The starting design was a 67-residue helical minibinder set against a DUF6881 domain-containing protein from Enterobacterales.

Target sequence: MKYIKVHWDHLFDDEPTELYSEIDDSRYEVRKVEVFSTGELIFSDQSTPKDISTLGELPIPSLNEINKDSQFKAIYIDADEFENVWIKAIKK

Starting binder: SEQQELRRLEAELAGLSPEEYEREFQFMVWAMGLPREAYESILAGDYSSPADRSVGVRVLRRLARRQ

Computed backbone of the complex, before any changes:
């Protein structure tokens, strides 16, 4: 598994400002946490009903490609950083 | 109108190659948490319903801002 953190620089109040993703070897997302400017956390995994899931349905592009858009800053993170945000999200 | 806004936004994005447009569109859909049906409808330019037009405006505005 690889873990990605994406910062999204925007002024919208209805889109996340941080996105955390756990991706498999084919770059398909299996867990996702969205962080909003209010501090709200929304999570999705493979058991989340499709009509409310925010899991991506296509492979995530390379970080280099993501970072070409100046709105985004994407880095790899370790599993511990992802798990910390995941645990916060599911406790709500 | 949203239809006029969609035409304007599509014109602003016309400078992207088809490959660039699809890649950036796909990632924006991921960031917005939209389902595949929304991705396919907007990519095809199928804005037959008011809901599809509203989502289309949201997506294209976000894409155009990075331009």
């Amino acid at each position: 598994m690889k873990y990605i953190k994406v910062h999204w620089d925007h002024l919208f109040d209805d889109e996340p400002t941080e996105l955390y993703s756990e991706i498999d070897d084919s770059r398909y997302e299996v867990r996702k946490v969205e962080v909003f400017s209010t501090g709200e956390l929304i999570f999705s995994d493979q058991s989340t009903p499709k009509d409310i899931s925010t899991l991506g349905e296509l492979p995530i592009p390379s970080l280099n490609e993501i970072n070409k858009d100046s709105q985004f800053k994407a880095i790899y993170i370790d599993a511990d950083e992802f798990e910390n945000v995941w645990i916060k999200a599911i406790k709500k | 109108s949203e239809q006029q806004e969609l035409r304007r936004l599509e014109a602003e994005l016309a400078g992207l190659s088809p490959e660039e447009y699809e890649r950036e569109f796909q990632f924006m859909v991921w960031a917005m948490g939209l389902p595949r049906e929304a991705y396919e409808s907007i990519l095809a330019g199928d804005y037959s319903s008011p809901a599809d037009r509203s989502v289309g405006v949201r997506v294209l505005r976000r894409l155009a801002r990075r331009q």

All structures and binding effects were predicted, not measured. Helix 2 of the binder laid Phe27, Met28, Trp30, Ala31 and Met32 across a largely hydrophobic target surface that included Val6, Trp8, Leu19, Ile66 and Phe72. From helix 3, Arg36 and Tyr39 met the target's Glu57 and Leu58. From helix 4, Arg58 and Arg62 reached the target's acidic loop at Asp14 and Glu15.

The bottom line on A31Y/M32N was poorer predicted binding. In helix 2, Ala31 had rested against target Trp8 and Phe72, and Met32 against Trp8 and Glu15. The mutant could not be placed reliably. Tyrosine may have crowded the aromatic rings, or polar asparagine may have covered Trp8 poorly.

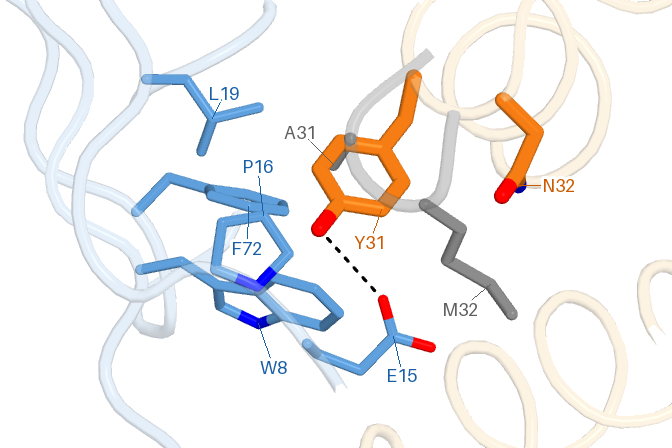
A31Y/M32N, with old side chains in gray, new ones in orange, and target residues including Trp8, Glu15 and Phe72 in blue. Each close-up shows one of several predicted models, with close polar atoms joined by dashes; only those that persist from model to model count as bonds in the text.

With W30F/R62N, the binder was expected to bind less tightly. Trp30 had lain against target Val6, Leu19 and Ile60 and hydrogen-bonded to Glu29, while Arg62 formed salt bridges with target Asp14 and Glu15. No dependable pose emerged. Phenylalanine lacks the indole NH and asparagine the charge, so either loss could have mattered.

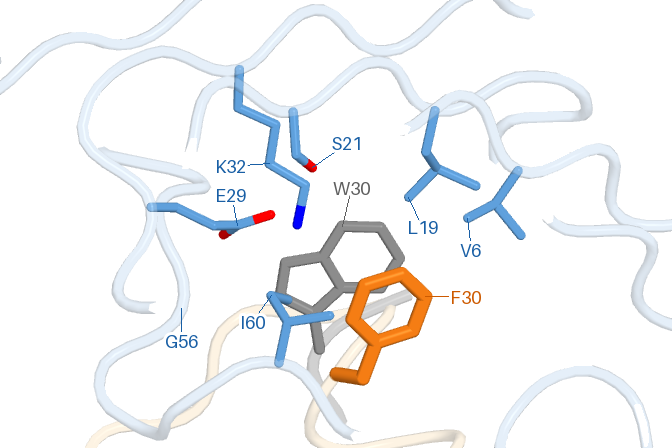
W30F among target Val6, Leu19, Glu29 and Ile60.

Next came E24R/W30K, and the predicted call was reduced binding. Binder Glu24, in helix 2, had no consistent partner, whereas Trp30 had many. The mutant's placement was uncertain, but a flexible, charged lysine was plausibly a poor substitute for a broad ring on nonpolar side chains.

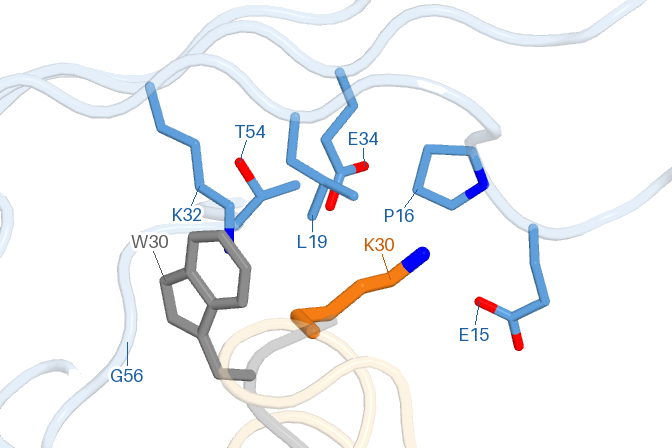
W30K near target Leu19, Lys32 and Glu34.

W30I/R62Y made the binder bind the target worse in the prediction. The new contacts could not be established. Isoleucine kept position 30 hydrophobic but could not donate a side-chain hydrogen bond to target Glu29, and tyrosine could not replace Arg62's salt bridges. Either may explain the result.

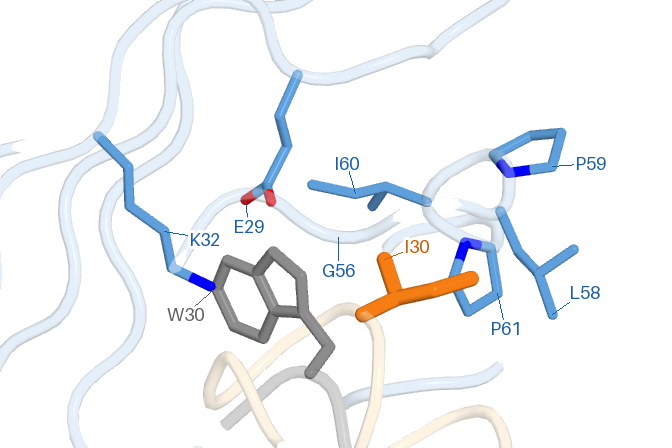
W30I beside target Glu29, Lys32 and Ile60.

For M32K/R66N, the verdict was poorer computed binding. Met32 had covered target Trp8, while Arg66, at the end of helix 4, only grazed target Asp69 and Gln71. The mutant's pose was unresolved. Lysine could in principle pair with target Glu15, but partly burying its charge may have cost more than that returned.

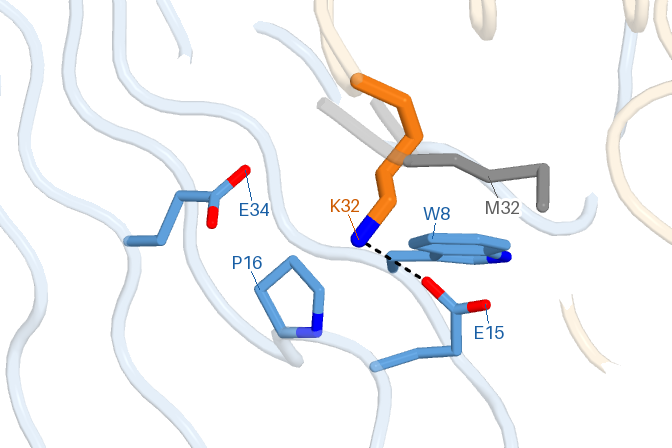
M32K near target Trp8, Glu15, Pro16 and Glu34.

With W30I/R58E, a looser hold on the target was expected. Besides removing the indole, this mutant reversed the charge of Arg58 in helix 4, which had paired with target Glu15. Repulsion from the acidic loop was a reasonable suspicion, though there was no trustworthy pose to confirm it.

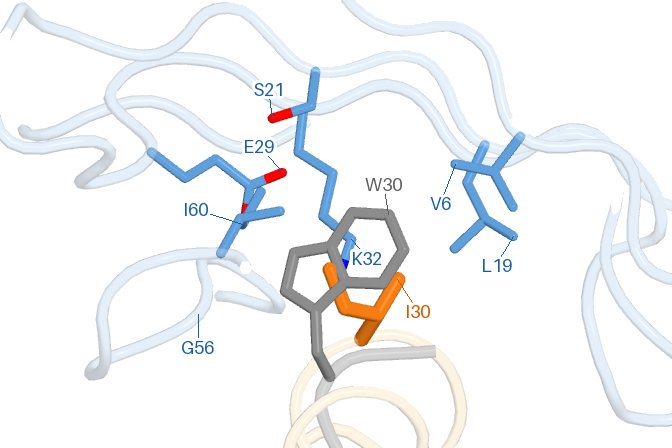
W30I, laid onto the earlier design's pose, among target Val6, Leu19, Glu29 and Ile60.

G33A was examined alone and was predicted to reduce binding. Gly33 sat in the binder loop after helix 2, skimming target Lys32, Glu34, Ser53 and Thr54. Where the alanine would sit was unclear. The turn may have needed a backbone shape that glycine adopts easily, or there may have been no room for a methyl group.

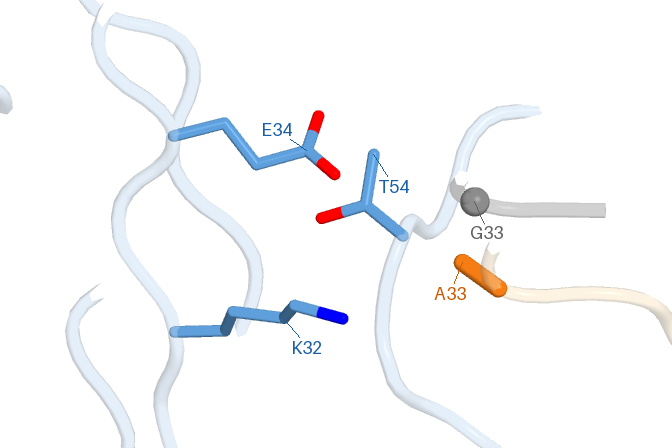
G33A beside target Lys32, Glu34 and Thr54.

M32V made the design a worse binder, as modelled. Met32 had reached from helix 2 to target Trp8 and Glu15, and no firm contacts could be assigned to the valine. This single mutation suggested that being hydrophobic was not enough here: valine is shorter and stiffer than methionine, and less at home in a helix.

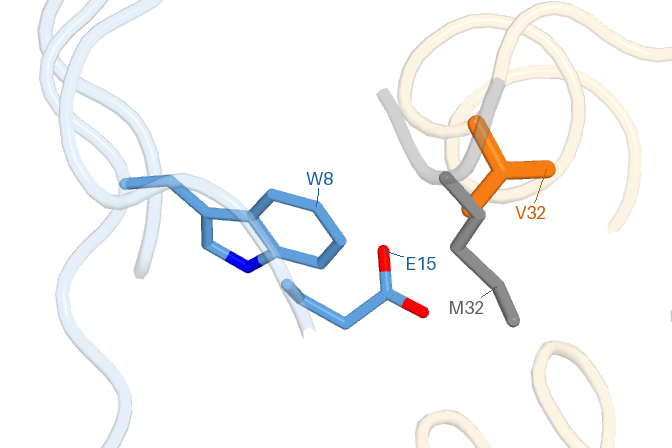
M32V with target Trp8 and Glu15.

The upshot of R23E/P35R was poorer predicted binding. Arg23, in helix 2, had leaned on target Glu65, close to the like charge of Lys68, and Pro35, in a binder loop, had brushed target Glu57. Without a reliable pose, the cause stayed open. Glutamate may have traded repulsion from Lys68 for repulsion from Glu65, or losing proline may have loosened the loop.

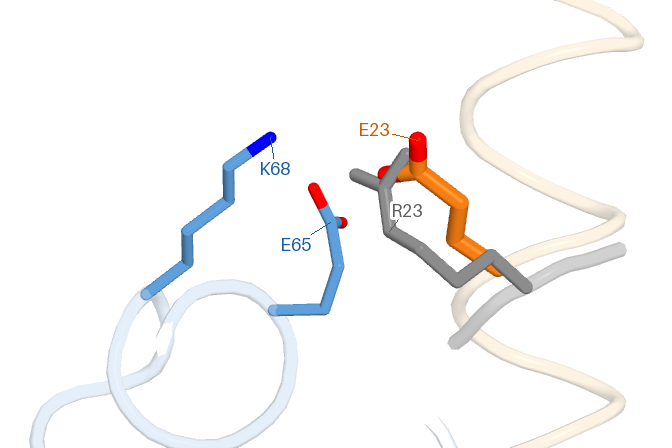
R23E near target Glu65 and Lys68.

With F27Y, the binder was expected to bind less tightly. Phe27, in helix 2, had nestled among target Val6, Pro61, Ile66 and Phe72, all nonpolar. The mutant found no convincing placement. Tyrosine adds only a hydroxyl, which probably lacked space or a hydrogen-bond partner there. The starting design remained the best design so far.

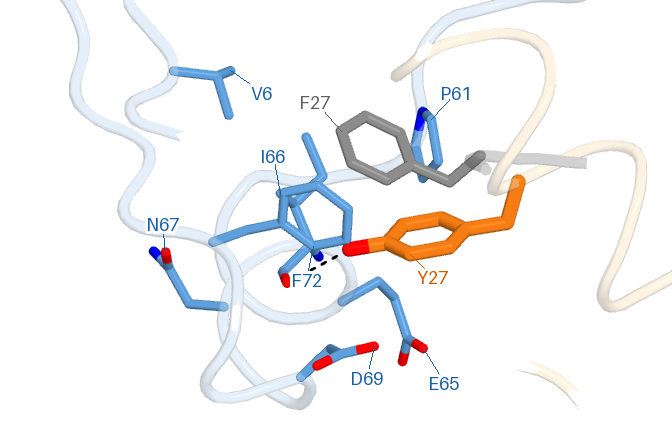
F27Y among target Val6, Pro61, Ile66 and Phe72.

F27L/R62S followed, and the predicted call was essentially unchanged binding. Leu27 kept target Ile66 and Phe72 but lost Val6 and Pro61. Ser62 hydrogen-bonded to target Gln71, giving up the arginine's salt bridges and its packing against Trp8 and Phe12. Meanwhile, binder Arg58 picked up target Phe12 and a salt bridge to Asp14, and binder Glu24 met target Asp69. These gains may have offset the losses. Neither mutation was kept.

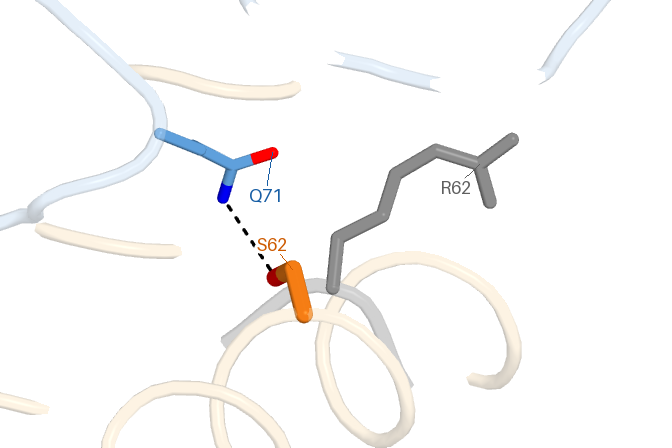
R62S beside target Gln71, with the old binder laid onto the new pose.

R65A/R66G made the binder bind the target far better in the prediction. Near the end of helix 4, Arg65 had rested on target Phe12, whereas Ala65 merely brushed Gln71. Gly66, like the arginine before it, grazed target Asp69 and Gln71. The contacts did not explain so large a gain, though shedding long, charged side chains may have eased crowding or repulsion in this arginine-rich helix. Both mutations were carried forward in the best design so far.

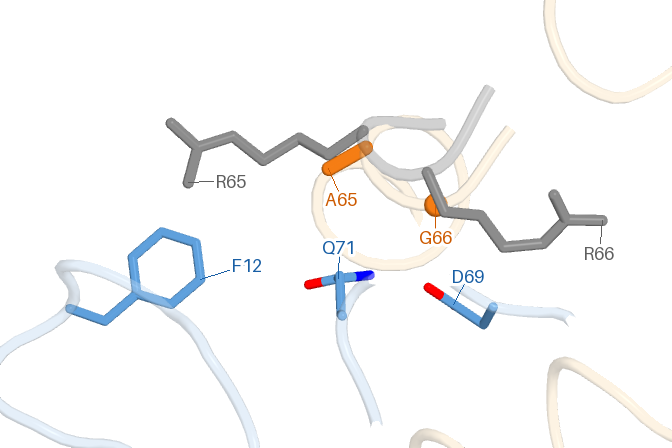
R65A/R66G near target Phe12, Asp69 and Gln71.

On that background, the bottom line on F27I/L63M was improved computed binding. Ile27 met target Pro61, Ile66 and Phe72, just as Phe27 had in the best design so far. In helix 4, Leu63 had no regular partner, and Met63 only just reached target Gln71. Binder Glu24 gained contact with target Asp69, and binder Arg36 exchanged its salt bridge to target Glu57 for a backbone hydrogen bond. Isoleucine may have fitted the nonpolar patch more comfortably, but the two mutations' effects could not be separated. Both were kept.

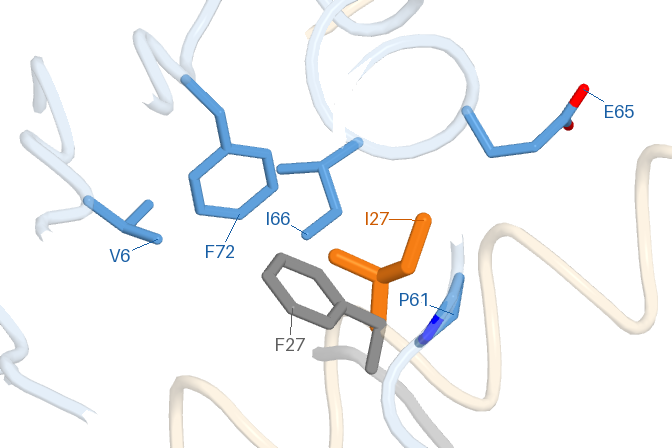
F27I among target Val6, Pro61, Ile66 and Phe72.

With M63F/A65L, the binder was expected to bind far less tightly than the best design so far. Phe63 still only grazed target Gln71, while position 65 went from skimming Gln71 to pressing on target Phe12. The newly gained Glu24 contact and Arg36 backbone hydrogen bond both disappeared. Extra bulk at the end of helix 4 may have shifted the binder, a reading consistent with the earlier gain on trimming that end. The mutant was dropped.

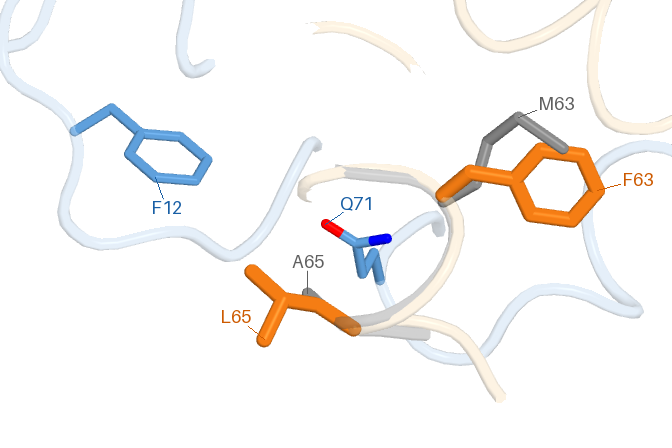
M63F/A65L with target Phe12 and Gln71.

F25A was looked at next and was predicted to enhance binding. Neither phenylalanine nor alanine at this helix 2 position made lasting contact with the target, so the effect was presumably indirect. Binder Arg36 gained packing against target Glu57 and Leu58, along with a hydrogen bond to the Glu57 backbone. Removing the ring may have let helices 2 and 3 settle differently. This mutant became the best design so far.

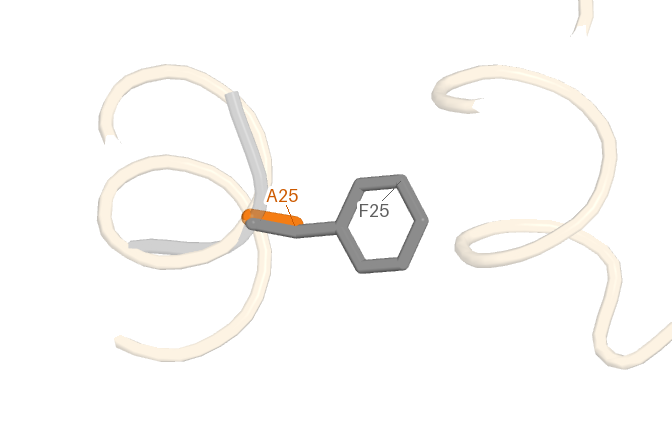
F25A, with no target residue near enough to be drawn.

E24R/A31P made the binder bind the target worse, as computed. Glu24 had touched target Asp69 despite their like charges, yet Arg24 found no stable partner. Pro31 kept alanine's contacts with target Trp8 and Phe72 and added Leu19, but binder Met32 and Arg36 lost their packing against target Glu15 and Glu57, respectively. Proline lacks a backbone NH and may have distorted helix 2. Neither mutation was retained.

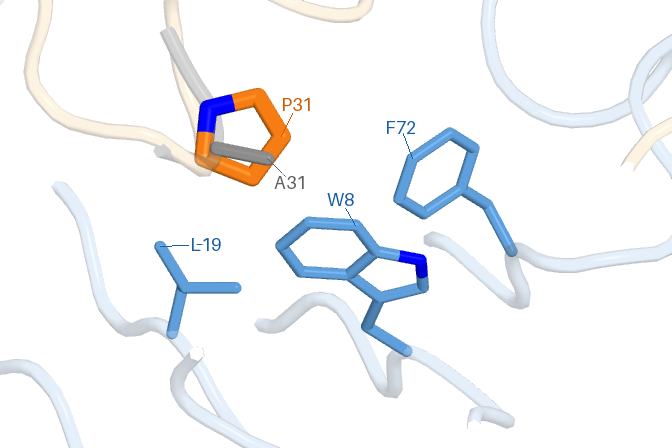
A31P among target Trp8, Leu19 and Phe72.

The best design overall carried F25A/F27I/L63M/R65A/R66G. It was predicted to bind far better than the starting design, and its interface was modelled with confidence.

Final binder: SEQQELRRLEAELAGLSPEEYEREAQIMVWAMGLPREAYESILAGDYSSPADRSVGVRVLRRMAAGQ

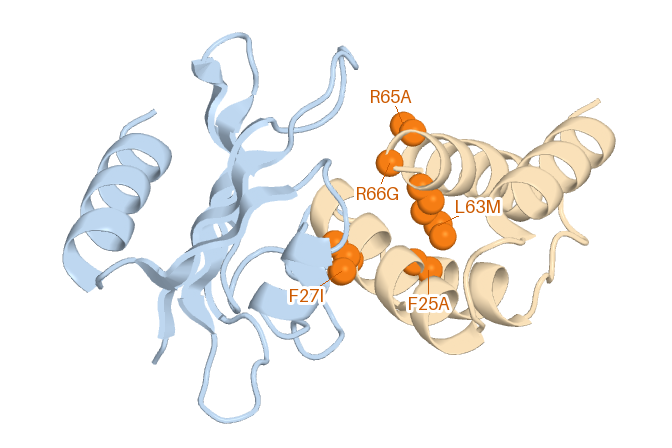
The whole final complex, with the target in pale blue, the binder in pale orange, and side chains that differ from the start as orange spheres.

In sum, the predictions favored a closely fitted hydrophobic face on binder helix 2. That meant a nonpolar residue such as isoleucine at 27, and Met28, a small Ala31 and a long, flexible Met32 around target Trp8. Trp30 supplied both broad packing and a hydrogen bond to target Glu29, and every mutant lacking it fared worse, although each carried a second mutation. Around this core, the favored design kept Gly33 in the turn, Arg36 and Tyr39 at target Glu57 and Leu58, and Arg58 and Arg62 facing the acidic loop, though one mutant lost Arg62 at no net cost. Small residues were preferred at binder position 25 and, as a pair, at 65 and 66. The predictions argued against tyrosine at 27, valine at 32 and alanine at 33. On the weaker evidence of double mutants, they also disfavored tyrosine or proline at 31, polar residues at 32, acidic residues at 23 or 58, and added bulk at 63 and 65.